Nanobody designs against a bacterial nucleotidyltransferase

The target is a bacterial nucleotidyltransferase, or possibly one domain of it: MNRRDVLSEIRNLKLPAGEYIVVGGAALAARGIRDTDDIDIVVTQSLFAELERAGWALKIRPNGKPGLHRGRVEAYLDVNCGDFERSTPWLLAHAELVDEIPVIDLETLARFKAGYGREKDVQDLRLIAKHLLMKDAAGEGAA

The starting nanobody, numbered sequentially along its chain, is: DVQLVESGGGLVQPGGSLRLSCAASESISDIAFLAWYRQGPGEQRELVAVIVFEGTTAYADSVKGRFTISRDNAKNMVYLLMSNLRPEDTAVYYCNRYGYSPWGQGTQVTVSS

Predicted starting complex, target first:
Amino acid sequence: MNRRDVLSEIRNLKLPAGEYIVVGGAALAARGIRDTDDIDIVVTQSLFAELERAGWALKIRPNGKPGLHRGRVEAYLDVNCGDFERSTPWLLAHAELVDEIPVIDLETLARFKAGYGREKDVQDLRLIAKHLLMKDAAGEGAA
Amino acid sequence: DVQLVESGGGLVQPGGSLRLSCAASESISDIAFLAWYRQGPGEQRELVAVIVFEGTTAYADSVKGRFTISRDNAKNMVYLLMSNLRPEDTAVYYCNRYGYSPWGQGTQVTVSS
């Protein structure tokens, strides 16, 4: 899924404003940095309960925390790693709008990826660095 | 707000080397994107190097292979090692968090032809 696919899929979910934020690889795809296979969102407790009642399948993550999934979309209450935490209200308040879709800012995303430290996360940090250079060269500067 | 103060500039011959330093007023360990910019005479400020935490780096094509950005979170320092300097590298060099508006005074690098 490229930028257009990700944004279209999220719009089609018709999620309530102020209750979710796009994270992970989907946040990179929404900015055109790379494609993604999945759409990860962080949601409020209220929206999590609503999605579960709407038939989203409950899945326990490897870290023991609950998640909900439908198709390629996965909803979490948080994406905290042991070394770095940001509350869901904080993420929602600092979301950047990409075509009206709330997306995690790149600095916070980089912080989470550094905390996870998997090979794919390290590669994503490299893609982010390259993106910042290309964005500056185009005269857009940092956001 | 963290304040960043550049130093280490000077006059150098073509082919020479310099190491620029940037001292932070507060801890930088939580700052994801630190960068060096430069502004030549009559030019717009351009990003030349970025470092993501203590590992991942990227460089503008004009300096790739010649410049090395690094950071030392324990000392609250950012560095730019410049090698094989050319007259077109003549500029005021600035250290900043990527995307932040307040700029320091910078440090002048002059490469004599």
């Amino acid at each position: 899924m490229n930028r257009r696919d990700v944004l279209s899929e999220i719009r089609n979910l018709k999620l309530p404003a102020g209750e979710y934020i796009v994270v992970g690889g989907a946040a990179l795809a929404a900015r055109g940095i790379r494609d993604t296979d999945d759409i990860d969102i962080v949601v409020t407790q209220s929206l999590f309960a609503e999605l579960e009642r709407a038939g989203w399948a409950l899945k326990i993550r490897p870290n023991g925390k609950p998640g909900l999934h439908r198709g390629r979309v996965e909803a979490y209450l948080d994406v905290n790693c042991g070394d770095f935490e940001r509350s869901t209200p904080w993420l929602l308040a600092h979301a950047e709008l990409v075509d009206e879709i709330p997306v995690i800012d790149l600095e916070t995303l980089a912080r989470f990826k550094a905390g996870y430290g998997r090979e794919k996360d390290v590669q994503d940090l490299r893609l982010i660095a390259k993106h910042l250079l290309m964005k500056d060269a185009a005269g857009e500067g940092a956001a | 707000d963290v304040q960043l103060v550049e130093s280490g500039g000077g006059l150098v011959q073509p082919g020479g080397s310099l190491r620029l330093s940037c001292a932070a007023s507060e801890s930088i360990s939580d700052i994801a994107f630190l960068a060096w910019y430069r502004q030549g005479p009559g030019e717009q400020r351009e990003l030349v190097a970025v470092i993501v935490f203590e590992g991942t780096t990227a460089y503008a094509d004009s300096v790739k292979g010649r410049f090395t950005i690094s950071r030392d979170n324990a000392k609250n320092m950012v560095y730019l090692l410049m090698s094989n300097l050319r007259p077109e590298d003549t500029a005021v060099y600035y250290c900043n968090r990527y995307g932040y508006s307040p700029w320091g005074q910078g440090t002048q690098v002059t490469v004599s032809s």

All structures here are computed models, so every effect on binding is a prediction and not a measurement.

The first design changes phenylalanine 33 to isoleucine in the binder's CDR1, which is predicted to be damaging relative to the starting sequence, the initial reference. Phe33 lies against a largely hydrophobic helical patch of the target, made of Leu106, Glu107, Ala110, Ile128 and Leu132. The smaller Ile33 keeps both leucines and forms a backbone hydrogen bond to Glu107, but no longer packs on Glu107, Ala110 or Ile128. Among other shifts, the binder's Tyr98 loses its hydrogen bond to the backbone of target Leu132. In this setting isoleucine seems to cover too little of the patch, and the reference is unchanged.

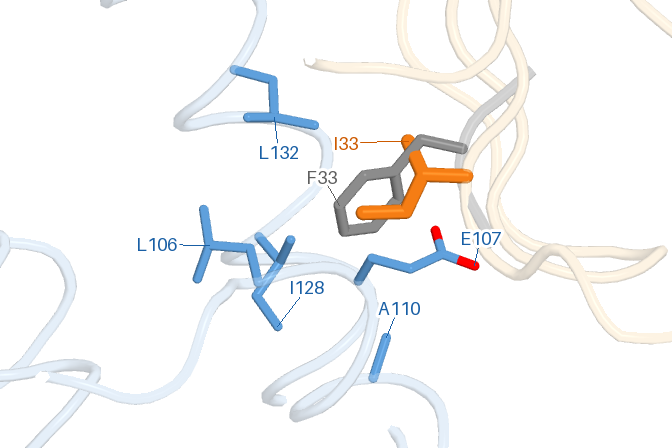
Phenylalanine 33 (gray) to isoleucine (orange), with target residues Leu106, Glu107, Ala110, Ile128 and Leu132 in blue. Throughout, dashed lines are the polar contacts of just the one model drawn; the text follows the consensus of the predictions, so the two can differ.

In CDR2, phenylalanine 53 to alanine is predicted to be advantageous. The ring rests on the target's Ala110, Arg111 and Ala114, whereas Ala53 only grazes Ala114. CDR1 picks up contacts in its place: the binder's Asp30 gains a backbone hydrogen bond to target Arg111, and Ala32 now packs against the same arginine. One reading is that the bulky ring keeps CDR1 from settling against this helix. This design becomes the reference, and Ala53 is carried forward.

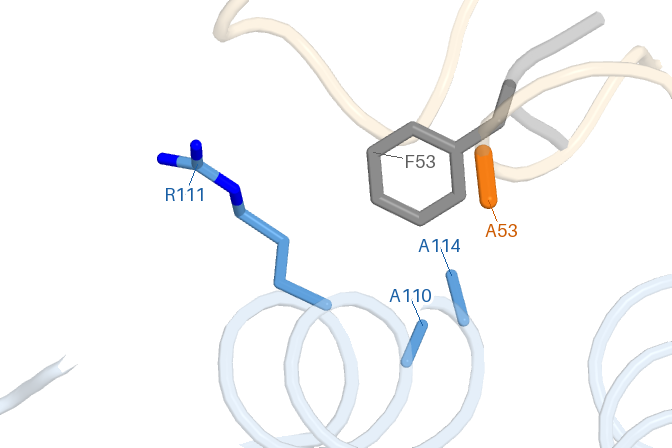
Phenylalanine 53 to alanine, beside target Ala110, Arg111 and Ala114.

Changing alanine 32 to valine in CDR1 is predicted to be severely damaging. Ala32 sits against the target's Glu107 and Arg111 and makes a backbone hydrogen bond to Glu107. Val32 extends the packing to Ala110 but loses that bond. The space may be too tight for a branched side chain, and the reference keeps alanine.

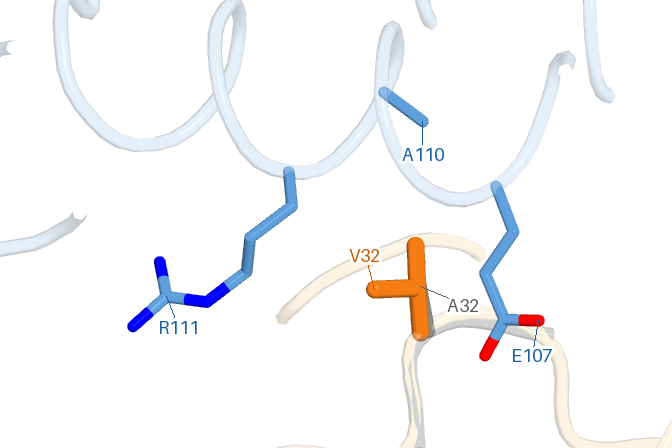
Alanine 32 to valine, with target Glu107, Ala110 and Arg111.

For isoleucine 31 to asparagine, also in CDR1, the prediction is heavy damage. Ile31 has only marginal contact with target Glu107, yet with Asn31 the model finds no reliable binding arrangement. So light a contact does not explain the loss, and the hydrophobic side chain may instead support the loop's shape. The change is dropped.

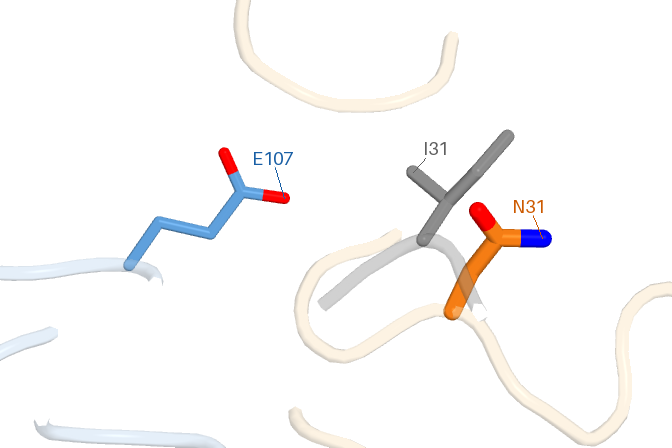
Isoleucine 31 to asparagine, near target Glu107.

A design with alanine 32 to proline is predicted to be highly damaging. The alanine's packing on target Glu107 and Arg111, and its backbone bond to Glu107, give way to a complex that cannot be modeled with confidence. Proline restricts the backbone, lacks an amide hydrogen and adds bulk, any of which could disturb a closely fitted loop. Ala32 stays.

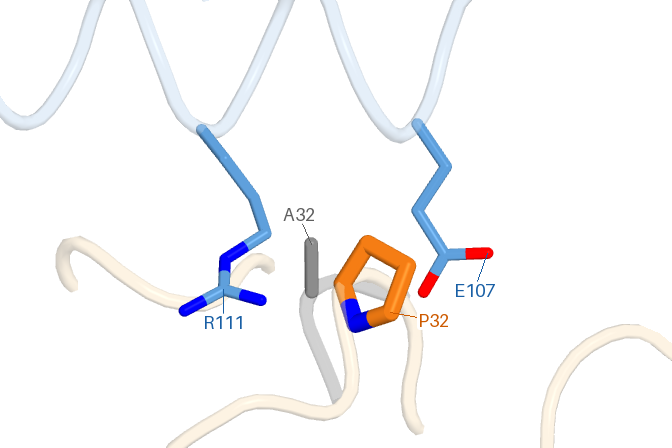
Alanine 32 to proline, overlaid on the earlier design's pose with target Glu107 and Arg111.

Threonine 56 to asparagine, in CDR2, is predicted to be very damaging. Thr56 packs against the target's Leu125 and Arg126, while the Asn56 design has no dependable placement. Threonine offers a methyl group suited to a leucine and to the aliphatic stem of an arginine, and the more polar amide is probably a poor substitute. The reference retains Thr56.

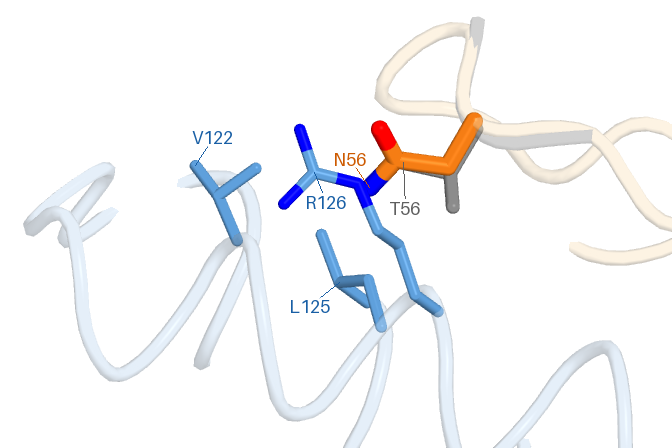
Threonine 56 to asparagine, superimposed on the earlier pose near target Val122, Leu125 and Arg126.

With isoleucine 31 to histidine, the predicted effect is severely damaging. Old and new side chains both just brush target Glu107, so the contacts offer no explanation. As with asparagine, a more polar residue replaces an aliphatic one, which fits a role for Ile31 in shaping CDR1. Histidine is not kept.

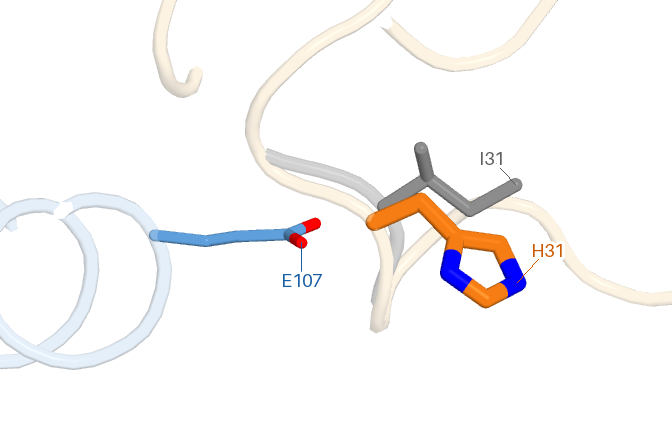
Isoleucine 31 to histidine, next to target Glu107.

In CDR3, arginine 97 to tyrosine is predicted to be strongly damaging. Arg97 forms a salt bridge with the target's Glu107, and the Tyr97 design yields no trustworthy complex. The change removes a positive charge opposite an acidic residue and puts a rigid ring in place of a flexible chain, and either could be responsible. Arg97 remains in the reference.

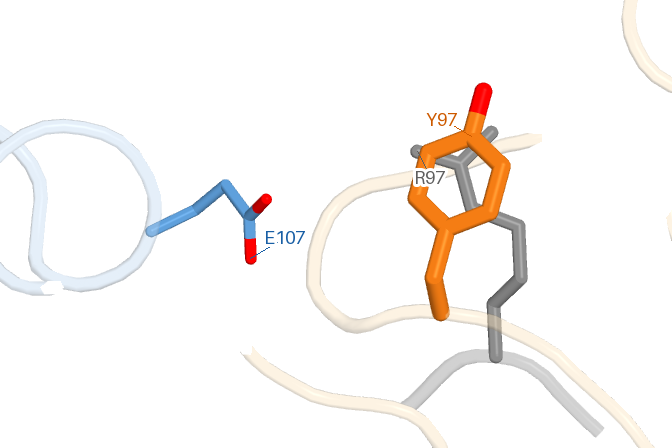
Arginine 97 to tyrosine, with target Glu107.

Alanine 32 to leucine gives a design in which the change is predicted to be greatly damaging. Where Ala32 fits against target Glu107 and Arg111, Leu32 leaves the binding arrangement uncertain. Valine, proline and leucine are all larger than alanine, so lack of room is the simplest shared explanation. The reference is unchanged.

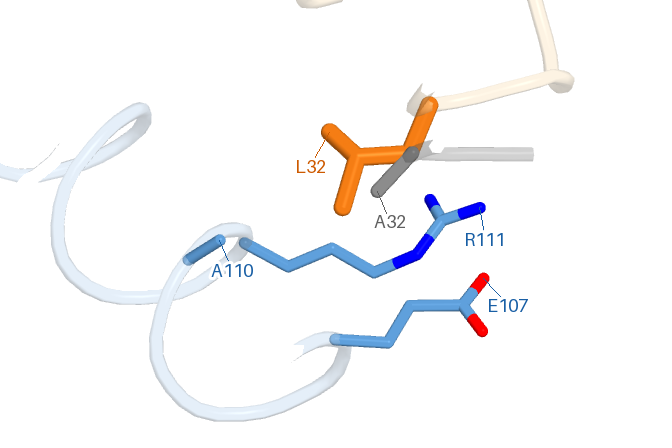
Alanine 32 to leucine, beside target Glu107, Ala110 and Arg111.

The change of phenylalanine 33 to histidine is predicted to be highly damaging. Phe33 covers the target's Leu106, Glu107, Ala110, Ile128 and Leu132, but no convincing complex emerges with His33. Histidine keeps a flat ring while bringing polar nitrogens to a mostly nonpolar patch, which suggests that a ring alone is not enough here. It is discarded.

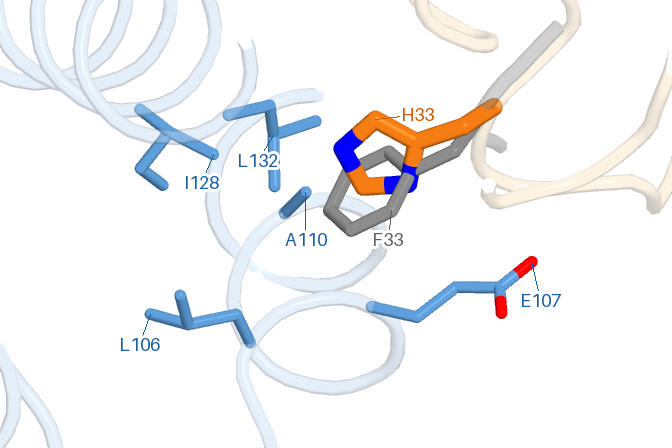
Phenylalanine 33 to histidine, placed on the earlier pose among target Leu106, Glu107, Ala110, Ile128 and Leu132.

Phenylalanine 33 to isoleucine, now made alongside Ala53, is predicted to be advantageous. Ile33 gives up target Ile128 but packs on Leu106, Glu107, Ala110 and Leu132. The binder's Asp30 newly packs on target Phe84, Ala32 reaches Ala110, and framework Leu47 reaches Leu132. In exchange, Asp30 loses its packing and backbone bond to Arg111, though not the salt bridge, and Ala32 loses its backbone bond to Glu107.

This design differs from the first only at position 53, so the predicted effect of Ile33 depends on that residue. Without the Phe53 ring, CDR1 can plausibly sit where the shorter side chain still reaches Glu107 and Ala110. The design with Ile33 and Ala53 becomes the reference.

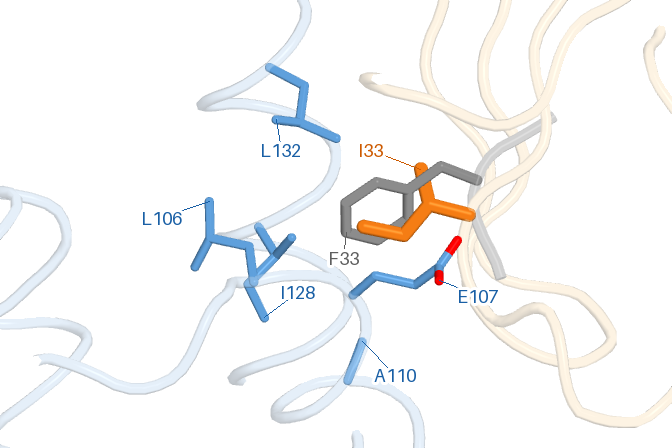
Phenylalanine 33 to isoleucine, with target Leu106, Glu107, Ala110, Ile128 and Leu132.

Threonine 57 to tyrosine in CDR2 is predicted to be tolerated, with no clear gain or loss. Thr57 scarcely reaches target Ala129, and Tyr57 makes no consistent contact with the target. The position probably points away from the interface, leaving room for a ring but nothing for it to engage. The reference keeps threonine.

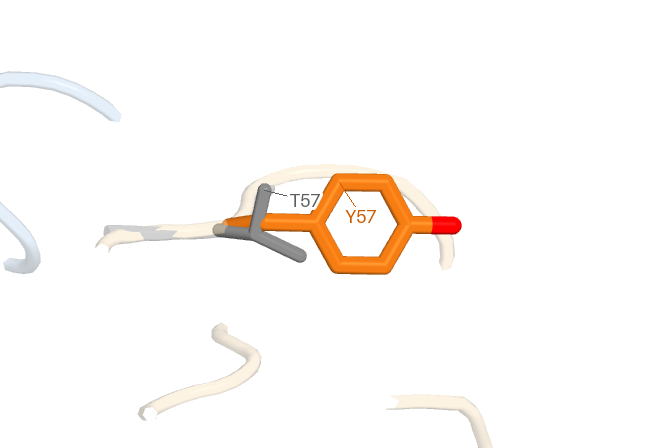
Threonine 57 to tyrosine, with no target residue near enough to be shown.

In CDR1, aspartate 30 to tyrosine comes out about even and is predicted to be tolerated. Asp30 packs on target Phe84 and forms a salt bridge with Arg111, whereas Tyr30 has a backbone hydrogen bond to Arg111 instead. The binder's Ala32 and Ile33 gain backbone bonds to target Glu107, while Ala32 and Arg97 stop packing on it and Arg97 loses its salt bridge. The new bonds may offset the losses, which suggests that neither salt bridge is indispensable. Asp30 is retained.

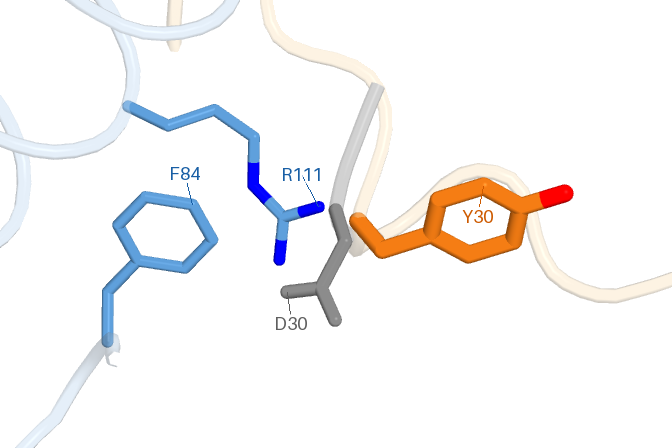
Aspartate 30 to tyrosine, near target Phe84 and Arg111.

Changing tyrosine 98 to leucine in CDR3 is predicted to be severely damaging. Tyr98 packs between the target's helical Leu132 and Ala142 in its C-terminal loop. With Leu98, the model cannot place the binder reliably. Leucine lacks both the ring and the hydroxyl, so this design does not separate their roles. Tyr98 stays.

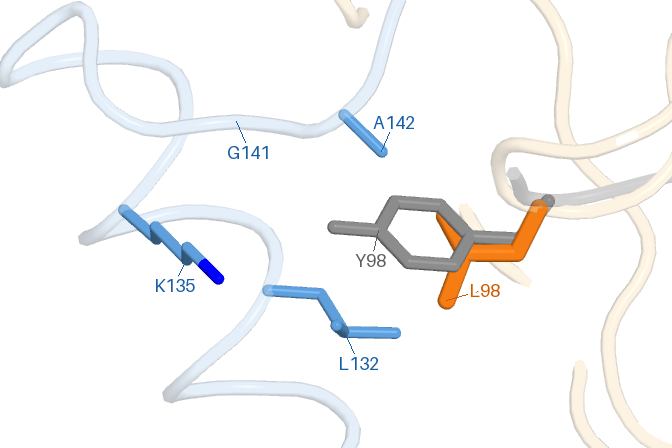
Tyrosine 98 to leucine, overlaid on the earlier pose with target Leu132, Lys135, Gly141 and Ala142.

For tyrosine 59 to valine, at the end of CDR2, the predicted effect is neutral. Both residues lie at the fringe of target Leu133, and the binder's Asp30 loses its packing on target Phe84 at no evident cost. The ring appears to add little to the interface, and the reference is unchanged.

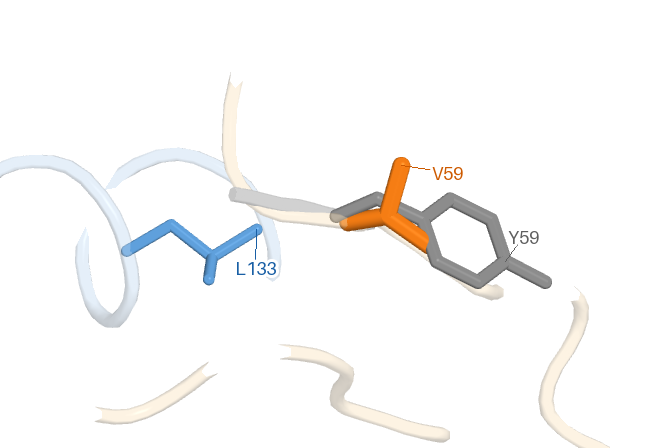
Tyrosine 59 to valine, beside target Leu133.

Tyrosine 98 to phenylalanine is predicted to be very damaging. Phe98 keeps the ring that lies on target Leu132 and Ala142, yet its complex is too uncertain to interpret. Both replacements at this position lack the hydroxyl, which points to that group as important. Tyr98 does hydrogen bond to the backbone of target Leu132 in the starting design, but the current reference shows only packing, so the mechanism is unclear. The change is dropped.

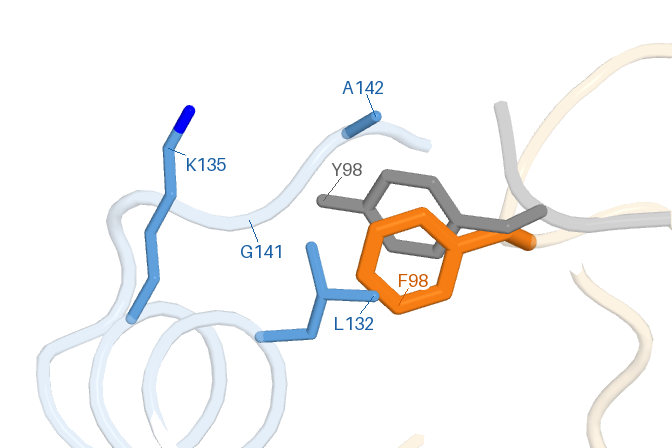
Tyrosine 98 to phenylalanine, superimposed on the earlier pose near target Leu132, Lys135, Gly141 and Ala142.

Further along CDR3, tyrosine 100 to phenylalanine is predicted to be strongly damaging. Tyr100 only skims target Ala143, and Phe100 has no persistent target contact. These contacts do not account for so large an effect, though the hydroxyl might help organize the loop. The reference keeps Tyr100.

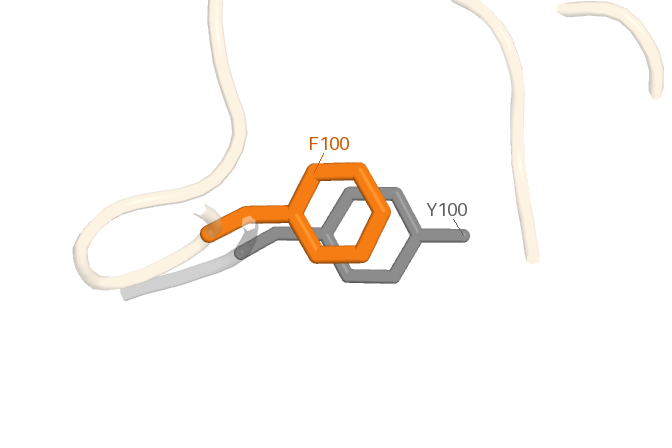
Tyrosine 100 to phenylalanine, with no target residue close enough to appear.

Alanine 32 to valine, this time next to Ile33, is predicted to be heavily damaging. Val32 packs on target Glu107, Ala110 and Arg111 just as alanine does, and adds a backbone bond to Glu107. However, the binder's Asp30 loses target Phe84 and its salt bridge to Arg111, and Ile33 loses Leu106. Valine fares poorly both with and without the backbone bond, so its bulk is the likelier cause. Ala32 is kept.

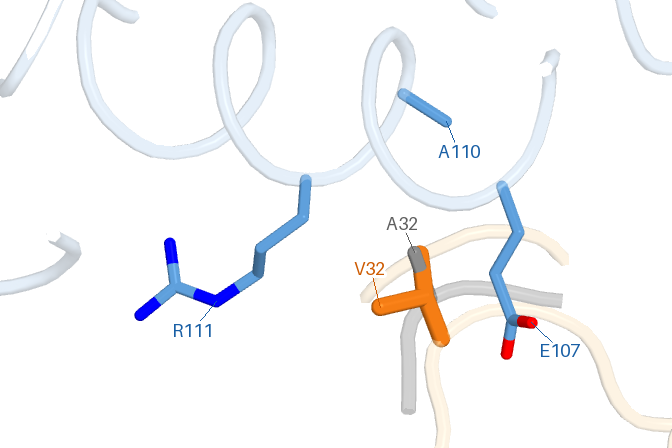
Alanine 32 to valine, with target Glu107, Ala110 and Arg111.

The best design overall carries phenylalanine 33 to isoleucine and phenylalanine 53 to alanine. It has a confidently modeled interface and is predicted to be a large improvement on the start. Its sequence is: DVQLVESGGGLVQPGGSLRLSCAASESISDIAILAWYRQGPGEQRELVAVIVAEGTTAYADSVKGRFTISRDNAKNMVYLLMSNLRPEDTAVYYCNRYGYSPWGQGTQVTVSS

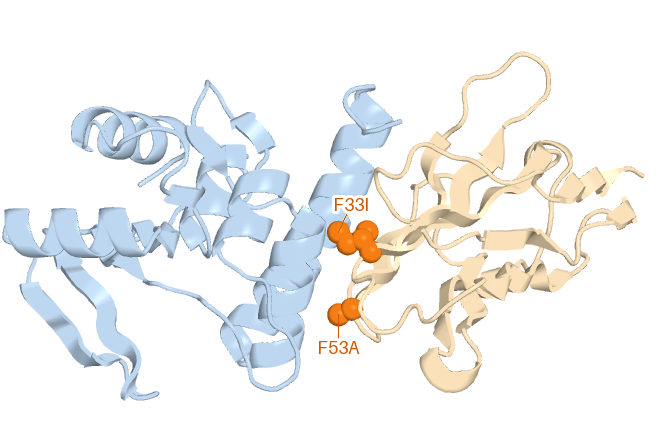
The whole final complex, with the target in pale blue, the binder in pale orange and the side chains that differ from the start as orange spheres.

Against this target, the predictions favor a close, largely hydrophobic fit to the helices around Glu107 and Leu132. The binder does best with a small alanine at 32, against target Glu107, Ala110 and Arg111, and a nonpolar residue at 33, against Leu106, Ala110 and Leu132. Isoleucine is preferred there once position 53 is alanine. Binder Thr56 suits target Leu125 and Arg126, while Leu47, Val50, Val52 and Ala58, which are never varied, cover the helix face from Leu125 to Asp136. In CDR3, the predictions favor arginine at 97, opposite target Glu107, and tyrosine at 98, on Leu132 and Ala142.

The models disfavor added bulk at binder position 32, phenylalanine at 53, polar replacements at 31 and 33, asparagine at 56, tyrosine at 97, and loss of the hydroxyl at 98 or 100. Positions 30, 57 and 59 accept the changes tried, without predicted gain. Light contact with the target does not mark a position as free to change, since Ile31 and Tyr100 hardly meet it and are still predicted to matter greatly.